# Antibody substitutions against a bacterial FeoA-like protein

The target is a bacterial ferrous iron transporter FeoA-like domain-containing protein.

Target sequence: MNRAAIAAISLDQLPNHQWATVLEVSRPEEAEVRDLVLRLTEIGFVPGEMVRIVATGVPNREPLAVRLGHTTFALRRHEAALVRVLPGATHHG

Starting antibody Fv, with heavy (HC) and light (LC) chains each numbered sequentially: VH: EVQLVESGGGLVQPGGSLRLSCAASGFTFSSYDMNWVRQAPGKGLEWVSYISSSGSYTYYADSVKGRFTISRDNAKNSLYLQMNSLRAEDTAVYYCAREPPEDEDPIVLEHWGQGTLVTVSS VL: DIQLTQSPSSLSASVGDRVTITCQASQDLFNLLNWYQQKPGKAPKLLIYDASNLQTGVPSRFSGSGSGTDFTFTISSLQPEDIATYYCQQSFNKKSMTFGGGTKVEIK

Predicted structure:
Amino acid sequence: MNRAAIAAISLDQLPNHQWATVLEVSRPEEAEVRDLVLRLTEIGFVPGEMVRIVATGVPNREPLAVRLGHTTFALRRHEAALVRVLPGATHHG
Amino acid sequence: EVQLVESGGGLVQPGGSLRLSCAASGFTFSSYDMNWVRQAPGKGLEWVSYISSSGSYTYYADSVKGRFTISRDNAKNSLYLQMNSLRAEDTAVYYCAREPPEDEDPIVLEHWGQGTLVTVSS
Amino acid sequence: DIQLTQSPSSLSASVGDRVTITCQASQDLFNLLNWYQQKPGKAPKLLIYDASNLQTGVPSRFSGSGSGTDFTFTISSLQPEDIATYYCQQSFNKKSMTFGGGTKVEIK
Repeated sequence: MNRAAIAAISLDQLPNHQWATVLEVSRPEEAEVRDLVLRLTEIGFVPGEMVRIVATGVPNREPLAVRLGHTTFALRRHEAALVRVLPGATHHG
Repeated sequence: EVQLVESGGGLVQPGGSLRLSCAASGFTFSSYDMNWVRQAPGKGLEWVSYISSSGSYTYYADSVKGRFTISRDNAKNSLYLQMNSLRAEDTAVYYCAREPPEDEDPIVLEHWGQGTLVTVSS
Repeated sequence: DIQLTQSPSSLSASVGDRVTITCQASQDLFNLLNWYQQKPGKAPKLLIYDASNLQTGVPSRFSGSGSGTDFTFTISSLQPEDIATYYCQQSFNKKSMTFGGGTKVEIK
């Protein structure tokens, strides 16, 4: 089960079709990013939520089609980079 | 040998009720999300309803919200659709359809039953 | 709701012809679009998932392409057993799946 610690990563680095659990949304000091953080939290990126990337745009792997629970959002990579996640095999029904 | 067998279709008057069943076999039913899809005679496919593997989440097409209820009994390997306040436009063949296991992509309707006919007519 | 517009609504072609069907979505779906075949009197059958991936057991004459809002389904060489109605279906919005109106394919 626990051969090596699974490291937290930013959501934009999560491989497609792999479930992860939201750990937090980054809290930068810059005011221009604070509104984005609030919006991400309001739409449901909160600790404990399950997330998966189900599709990506080409050629830059952007935007990302992010499934949060049963809702799908299109996020730019810099938006997804604000969400820290823990990759895992467990998912919710 | 995945099998999905719908039953419970028949003739019913407008305003009436009917309960459809879908008996599942050949797979671990409790690990799969399920859907109902209908097809009016001579018409295209219309998604009706969704239920998650545990039954915790359900979604409905606007055309049936408030009138239809999807449910499942994982101990009996059975999916249900309770249809109330039936209307002539609900006349269709009703299919149950299985998605792939929850921890797998893609999100598709990969196995379908052969359908059961519901006719809503005076 | 996501609207899917299929074109044409029907077509007739000869055995051996290349057949092309299009599906246009009202919003960007990425590649989250599937294609189904329904033969007369039968349940639908999945052919193509996520725009371009061939389902196991499906003959290689069937293919799909596209992304975003514009998708194409192709039969490279039409066979008599391909008489069917073909449907696109979006999986982007799991809370309200939708199908295209269908394309009926006949042999002339």

All structures and binding effects described here are computed, not measured.

## HC D105S

With HC D105S, computed binding goes down. In CDR-H3, HC Asp105 forms a salt bridge with target Arg52 and rests against target His17, to which it hydrogen-bonds. Serine is shorter and uncharged, so losing the ion pair is a plausible cause, although the mutant cannot be placed reliably on the target.

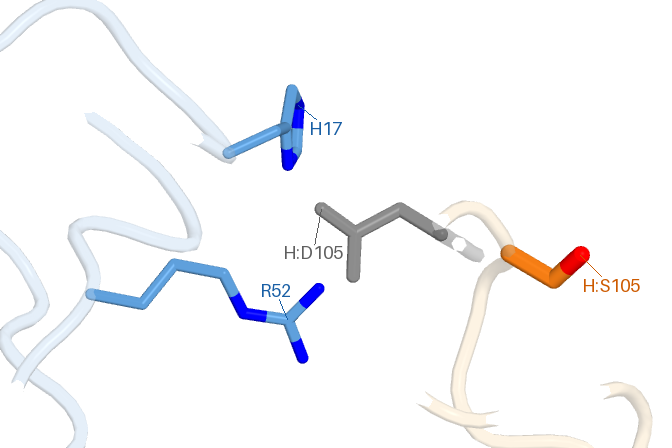
HC D105S near target His17 and Arg52, with the old side chain gray, the new one orange and target residues blue. Each close-up shows one of several predicted models, with close polar atoms joined by dashes; the text follows the consensus of the predictions, so the two can differ.

## LC F30I + F92A

This pair is expected to reduce affinity sharply. LC Phe30, in CDR-L1, lies across a largely nonpolar strand surface formed by target Ala55 to Gly57, Pro63 to Ala65, and Ala74. LC Phe92, in CDR-L3, leans on target Thr72, while its backbone hydrogen-bonds to Thr72 and Arg67. Removing both rings probably sacrifices buried surface, but the mutant's pose is uncertain.

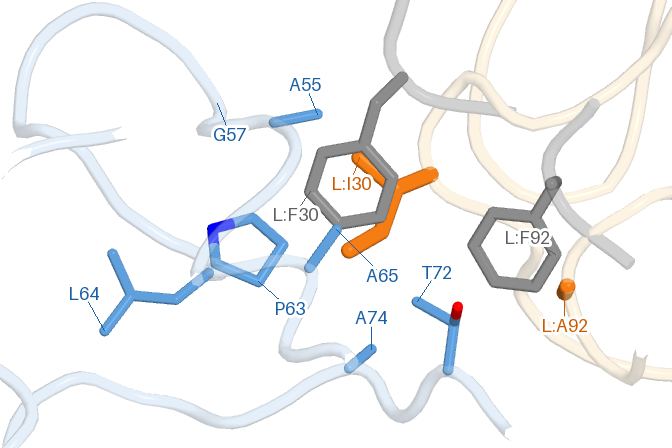
LC F30I + F92A with target Ala55, Pro63, Ala65, Thr72 and Ala74.

## HC Y50S + E102K + D105Y

The calculation strongly disfavors this mutant. HC Tyr50, in CDR-H2, normally sits against target His70, and HC Glu102 hydrogen-bonds to the backbone of target Gly93. No dependable complex emerges. Losing a ring and two acids while adding a lysine may suit this arginine-bearing surface poorly, though the effects cannot be separated.

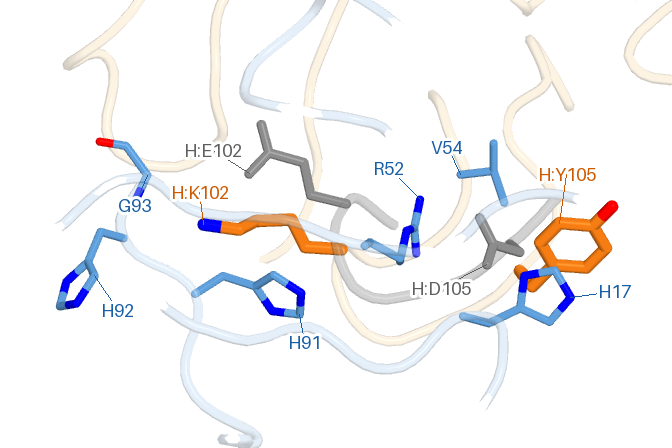
HC E102K and D105Y near target His17, Arg52, His91 and Gly93.

## HC E104D + LC F30L

The predicted effect is strongly negative. HC Glu104 only grazes target Arg52, and aspartate preserves its charge. Leucine keeps LC position 30 hydrophobic but lacks the flat face that covers the strands around target Ala55. That makes F30L the likelier culprit, an inference without a reliable pose to support it.

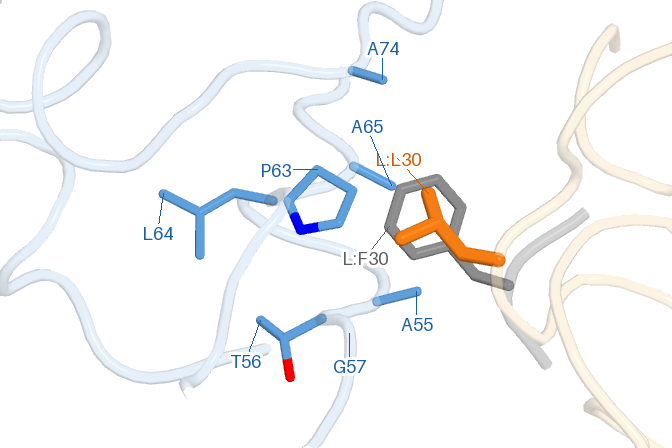
LC F30L with target Ala55 to Gly57, Pro63 to Ala65, and Ala74.

## HC E102N + D103G + LC F92W

These substitutions are expected to enhance affinity, and the mutant becomes the running best. HC Asn102 gives up the glutamate's bond to target Gly93 and just brushes His91. HC Gly103 trades the aspartate's contact with target His91 for a backbone hydrogen bond to Arg52, and HC Asp105 gains a salt bridge with target Arg67. LC Trp92 keeps the phenylalanine's interactions with target Arg67 and Thr72.

Glycine's flexibility may let CDR-H3 settle closer to the arginines, and the larger indole may bury more surface. No substitution can be credited alone.

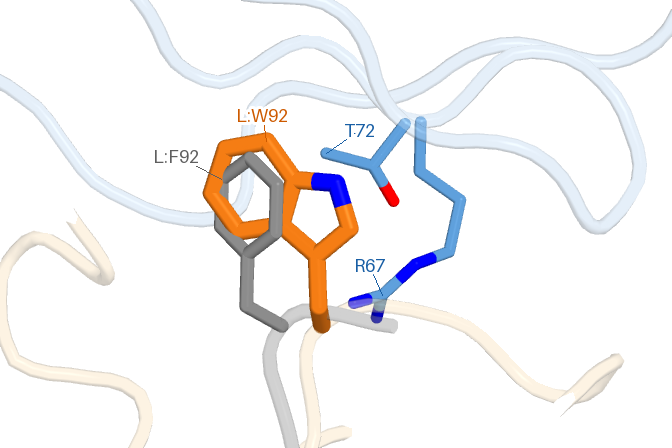
LC F92W beside target Arg67 and Thr72.

## LC F30Y

Computed binding goes down steeply with LC F30Y. Tyrosine adds only a hydroxyl to the ring lying on target Ala55, Pro63, Leu64 and Ala65, yet the binding geometry becomes uncertain. This patch may offer neither room nor a partner for a polar tip. Together with the isoleucine and leucine mutants, the result suggests a close fit to phenylalanine.

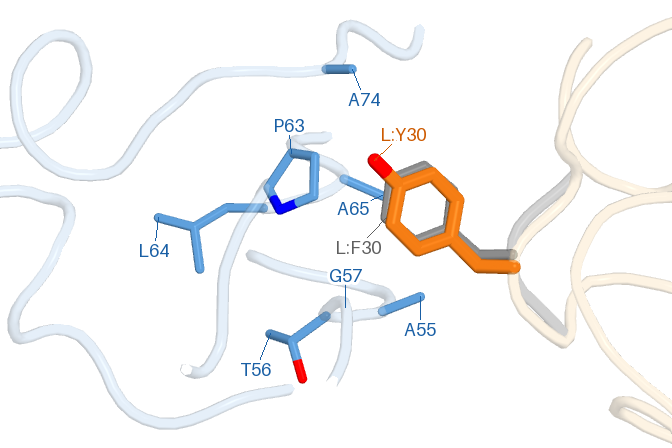
LC F30Y with target Ala55 to Gly57, Pro63 to Ala65, and Ala74.

## HC D105E

HC D105E leaves computed binding essentially unchanged, and the running best keeps aspartate. The longer glutamate loses the links to target His17 and Arg67 and barely reaches Arg52. LC Lys95 also lets go of target His70 and Thr71. Meanwhile, HC Gly103 gains a backbone hydrogen bond to target Trp19, LC Trp92 meets target Phe73, and LC Leu32 shifts from target Ala55 to Val54. These gains, and the retained negative charge, may offset the losses.

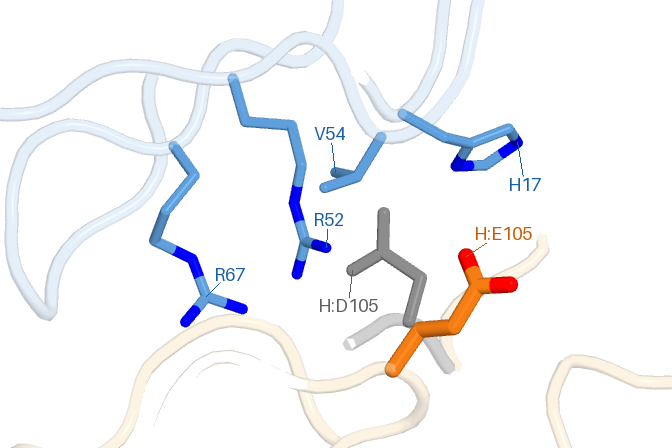
HC D105E among target His17, Arg52, Val54 and Arg67.

## HC G103D + E104L + LC K94F

This combination is heavily disfavored by the calculation. It replaces the glycine whose backbone binds target Arg52, makes HC Glu104, which has no lasting contact, hydrophobic, and puts a ring where LC Lys94 touches target His70. A stiffer, less acidic-tipped CDR-H3 or crowding at His70 could be responsible, but the complex is too poorly defined to tell.

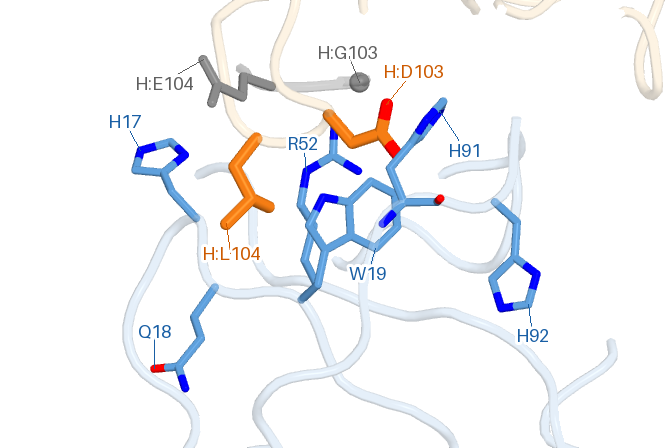
HC G103D and E104L, overlaid on the earlier design's pose, near target His17, Trp19, Arg52 and His91.

## HC S54T + Y59F + G103V

Here the predicted effect is large and negative. HC Thr54 retains the serine's hydrogen bond to target Gly93. HC Phe59 still touches target His70 but lacks the hydroxyl that bonded to it, and HC Tyr50 now supplies such a bond. HC Val103 keeps the backbone bond to target Arg52 and adds contact with Trp19 and His91.

However, HC Asp105 loses target His17, and LC Leu32 loses target Ala55, although LC Trp92 gains target Phe73. The branched valine may displace CDR-H3, showing how added contacts can accompany a poorer overall fit.

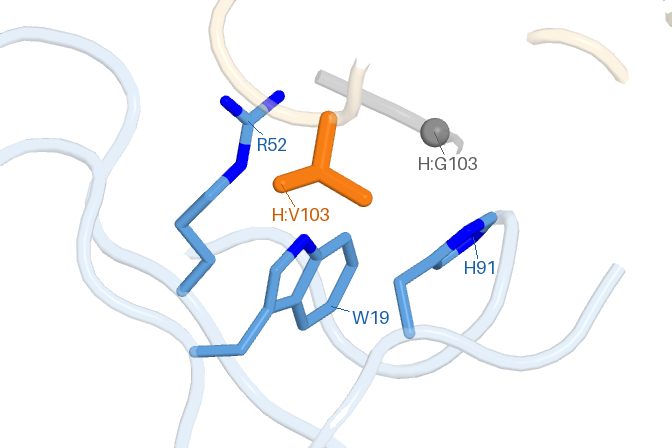
HC G103V with target Trp19, Arg52 and His91.

## HC D105Y + LC F30T

The pair is expected to reduce affinity greatly. Tyrosine cannot reproduce the salt bridges from HC Asp105 to target Arg52 and Arg67, and small, polar threonine is unlikely to cover the patch beneath LC Phe30. Either loss might explain why no clear binding mode is found.

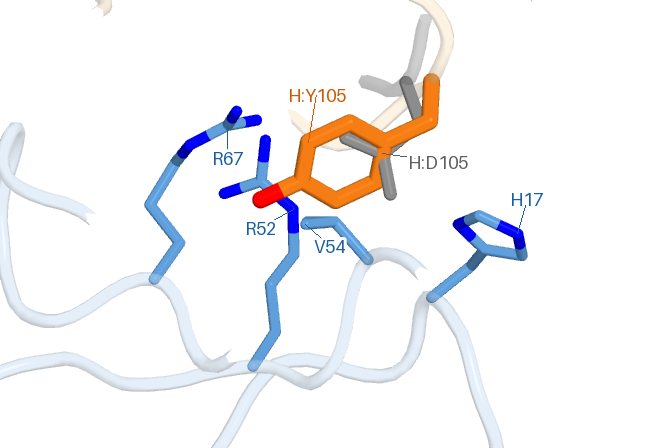
HC D105Y, overlaid on the earlier design's pose, with target His17, Arg52, Val54 and Arg67.

## HC S54Y + I107L

Computed binding goes up, and both substitutions join the running best. HC Ser54 hydrogen-bonded to the backbone of Gly93, the target's last residue. HC Tyr54 bonds to it through its own main chain and also nestles against it, while HC Tyr57 loses contact there. HC Leu107 touches target Arg67 more lightly than isoleucine did. Elsewhere, LC Phe30 regains target Gly57 and LC Trp92 picks up target Phe73. A snugger hold on the target's tail is plausible, but neither substitution is tested alone.

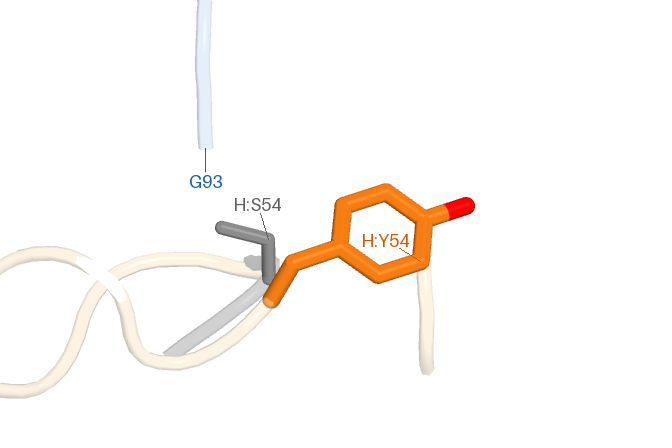
HC S54Y beside target Gly93.

## HC G103R

The calculation disfavors HC G103R. Arginine reaches target Thr90, but the glycine's backbone hydrogen bond to target Arg52 disappears, as does the bond from LC Lys95 to target Thr71. A long, positive side chain near Arg52 may push the loop away, and the new contact apparently does not compensate.

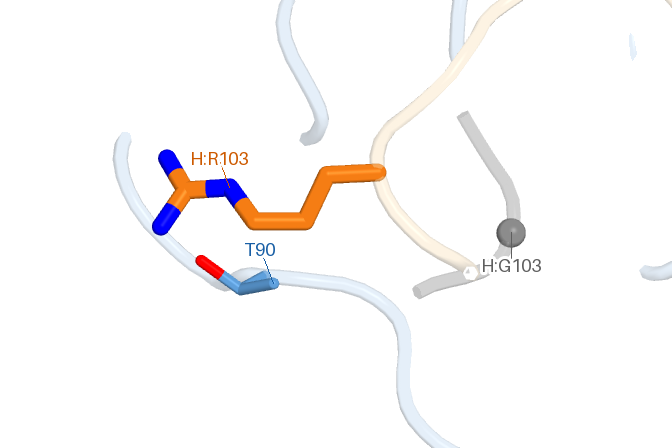
HC G103R and target Thr90, with the old binder overlaid on the new pose.

## LC S91G

LC S91G has a positive predicted effect and enters the running best. Serine and glycine both hydrogen-bond to target Arg67 through the backbone, so the contacts do not explain the gain. Glycine may allow CDR-L3 a more relaxed conformation next to LC Trp92.

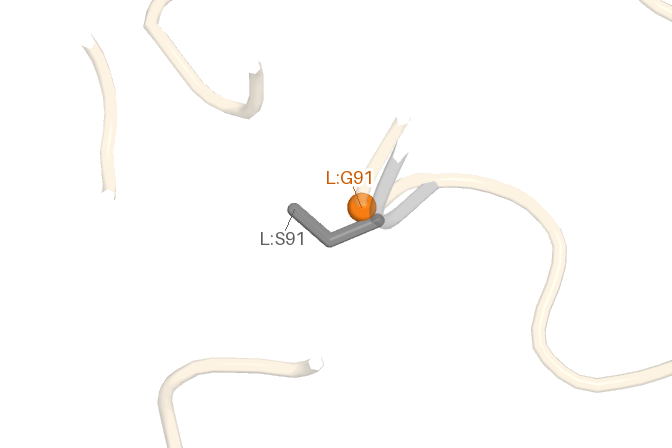
LC S91G, with no target residue close enough to be drawn.

## HC Y54H + Y59F + LC L32A

Computed binding goes down markedly. The mutant shrinks the ring beside target Gly93, removes the hydroxyl that bonds to target His70, and trims the leucine touching target Ala55. Its placement is unreliable, but several separate attachments may be weakened at once. Y59F recurs here, again with companions that obscure its own cost.

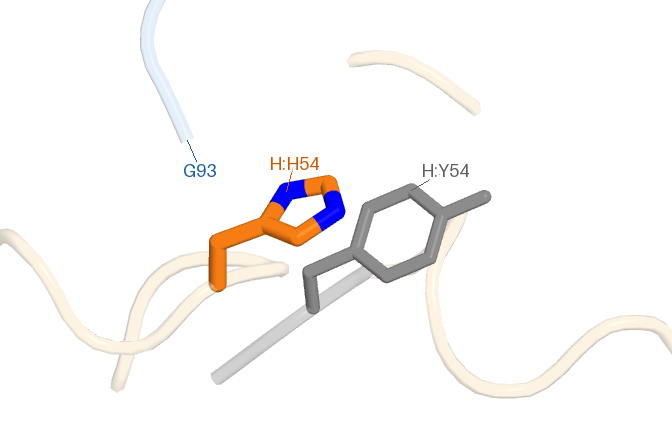
HC Y54H beside target Gly93.

## HC N102Q

HC N102Q is expected to reduce affinity. HC Asn102 lightly touches target Trp19 and His91, whereas glutamine, one methylene longer, holds no persistent contact. HC Ser56 gains a hydrogen bond to the backbone of target Gly93. Such modest changes explain little, though the shorter amide may suit the loop's shape better.

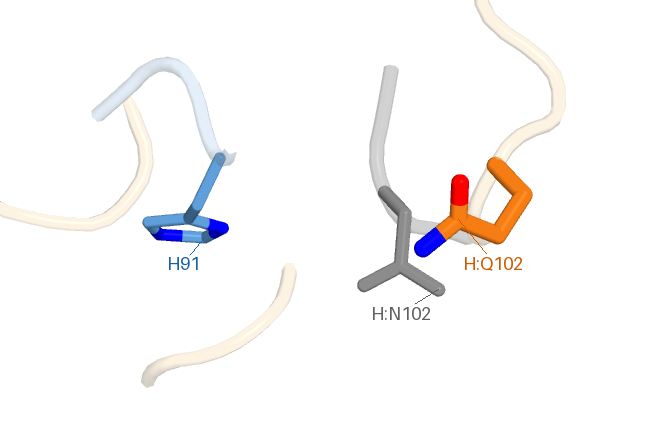
HC N102Q near target His91.

## HC Y50N + Y54P + LC L32F

The predicted effect is severely negative, and the pose is unresolved. Asparagine removes the HC Tyr50 ring from target His70. Proline at HC position 54 loses the ring against target Gly93, constrains CDR-H2 and has no backbone NH to donate. At LC position 32, phenylalanine may be too bulky beside target Ala55. Any of these could contribute.

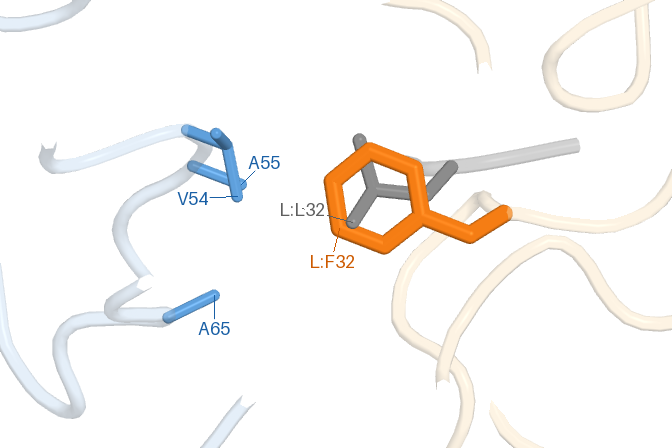
LC L32F with target Val54, Ala55 and Ala65.

## HC S53K + LC K94N

This mutant is strongly disfavored by the calculation. HC Ser53 sits at the edge of target His91 and Gly93, where a long lysine might crowd the tail. Asparagine may be too short to replace LC Lys94 against target His70. Without a trustworthy pose, both explanations remain tentative.

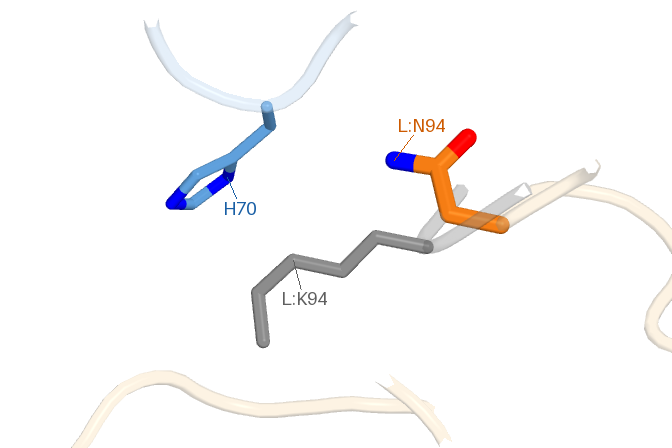
LC K94N, overlaid on the earlier design's pose, beside target His70.

## HC Y50F + S52I + N102S

These substitutions are expected to reduce affinity substantially. HC Phe50 only skims target His70, where tyrosine sat firmly, and HC Ser102 makes faint contacts with target His91 to Gly93. HC Ile52 still touches target Gly93 but cannot make the serine's hydrogen bond. The main-chain bonds from HC Tyr54, Gly55 and Ser56 to that residue vanish too. This suggests that small, polar HC Ser52 helps seat the target's tail in CDR-H2, although its effect is not isolated.

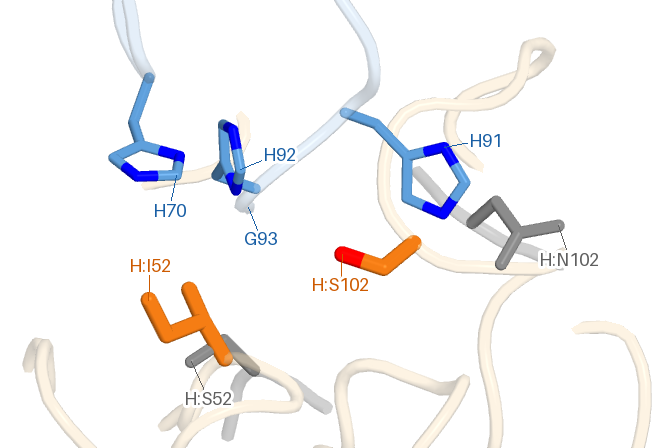
HC S52I and N102S with target His70, His91, His92 and Gly93.

## The final design

The best design overall carries HC S54Y + E102N + D103G + I107L and LC S91G + F92W. Its predicted binding is far better than that of the starting antibody, and its interface is modelled with confidence.

Final sequence: VH: EVQLVESGGGLVQPGGSLRLSCAASGFTFSSYDMNWVRQAPGKGLEWVSYISSYGSYTYYADSVKGRFTISRDNAKNSLYLQMNSLRAEDTAVYYCAREPPNGEDPLVLEHWGQGTLVTVSS VL: DIQLTQSPSSLSASVGDRVTITCQASQDLFNLLNWYQQKPGKAPKLLIYDASNLQTGVPSRFSGSGSGTDFTFTISSLQPEDIATYYCQQGWNKKSMTFGGGTKVEIK

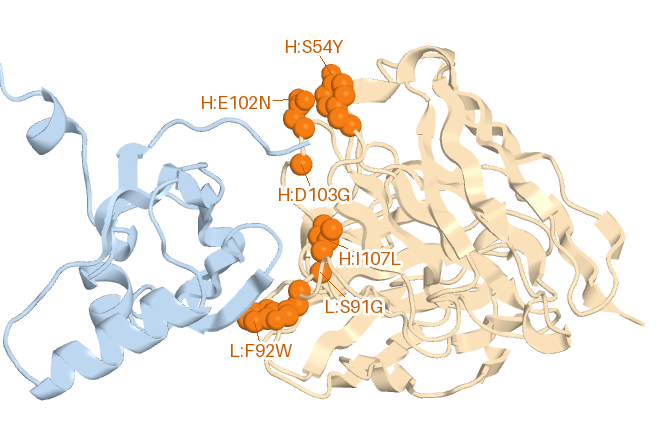
The final complex, with the target pale blue, the binder pale orange and side chains that differ from the start as orange spheres.

## What the target wants from a binder

On the target's strands, the predictions favor aromatic cover: LC Phe30 over the patch around Ala55 and Ala65, LC Leu32 alongside, and LC Trp92 against Ala65, Thr72 and Phe73. Even an added hydroxyl at LC position 30 is strongly disfavored, as is every combination that removes its ring.

Near target His17, Arg52 and Arg67, the predictions favor an acid at HC position 105, with aspartate making the direct salt bridges. Glycines at HC 103 and LC 91 bind the arginines through the backbone, and HC 102 prefers asparagine to glutamine. Serine at HC 105 and arginine at HC 103 are best avoided.

Target His70 is enclosed by HC Tyr50, Tyr57 and Tyr59 and LC Lys94 and Lys95, while target Gly93 is held by HC Ser52 and the backbone of HC Tyr54 to Ser56. The evidence here comes from combined substitutions, but the predictions favor keeping the tyrosines and lysines, leaving HC 52 and 53 small and polar, and avoiding proline at HC 54.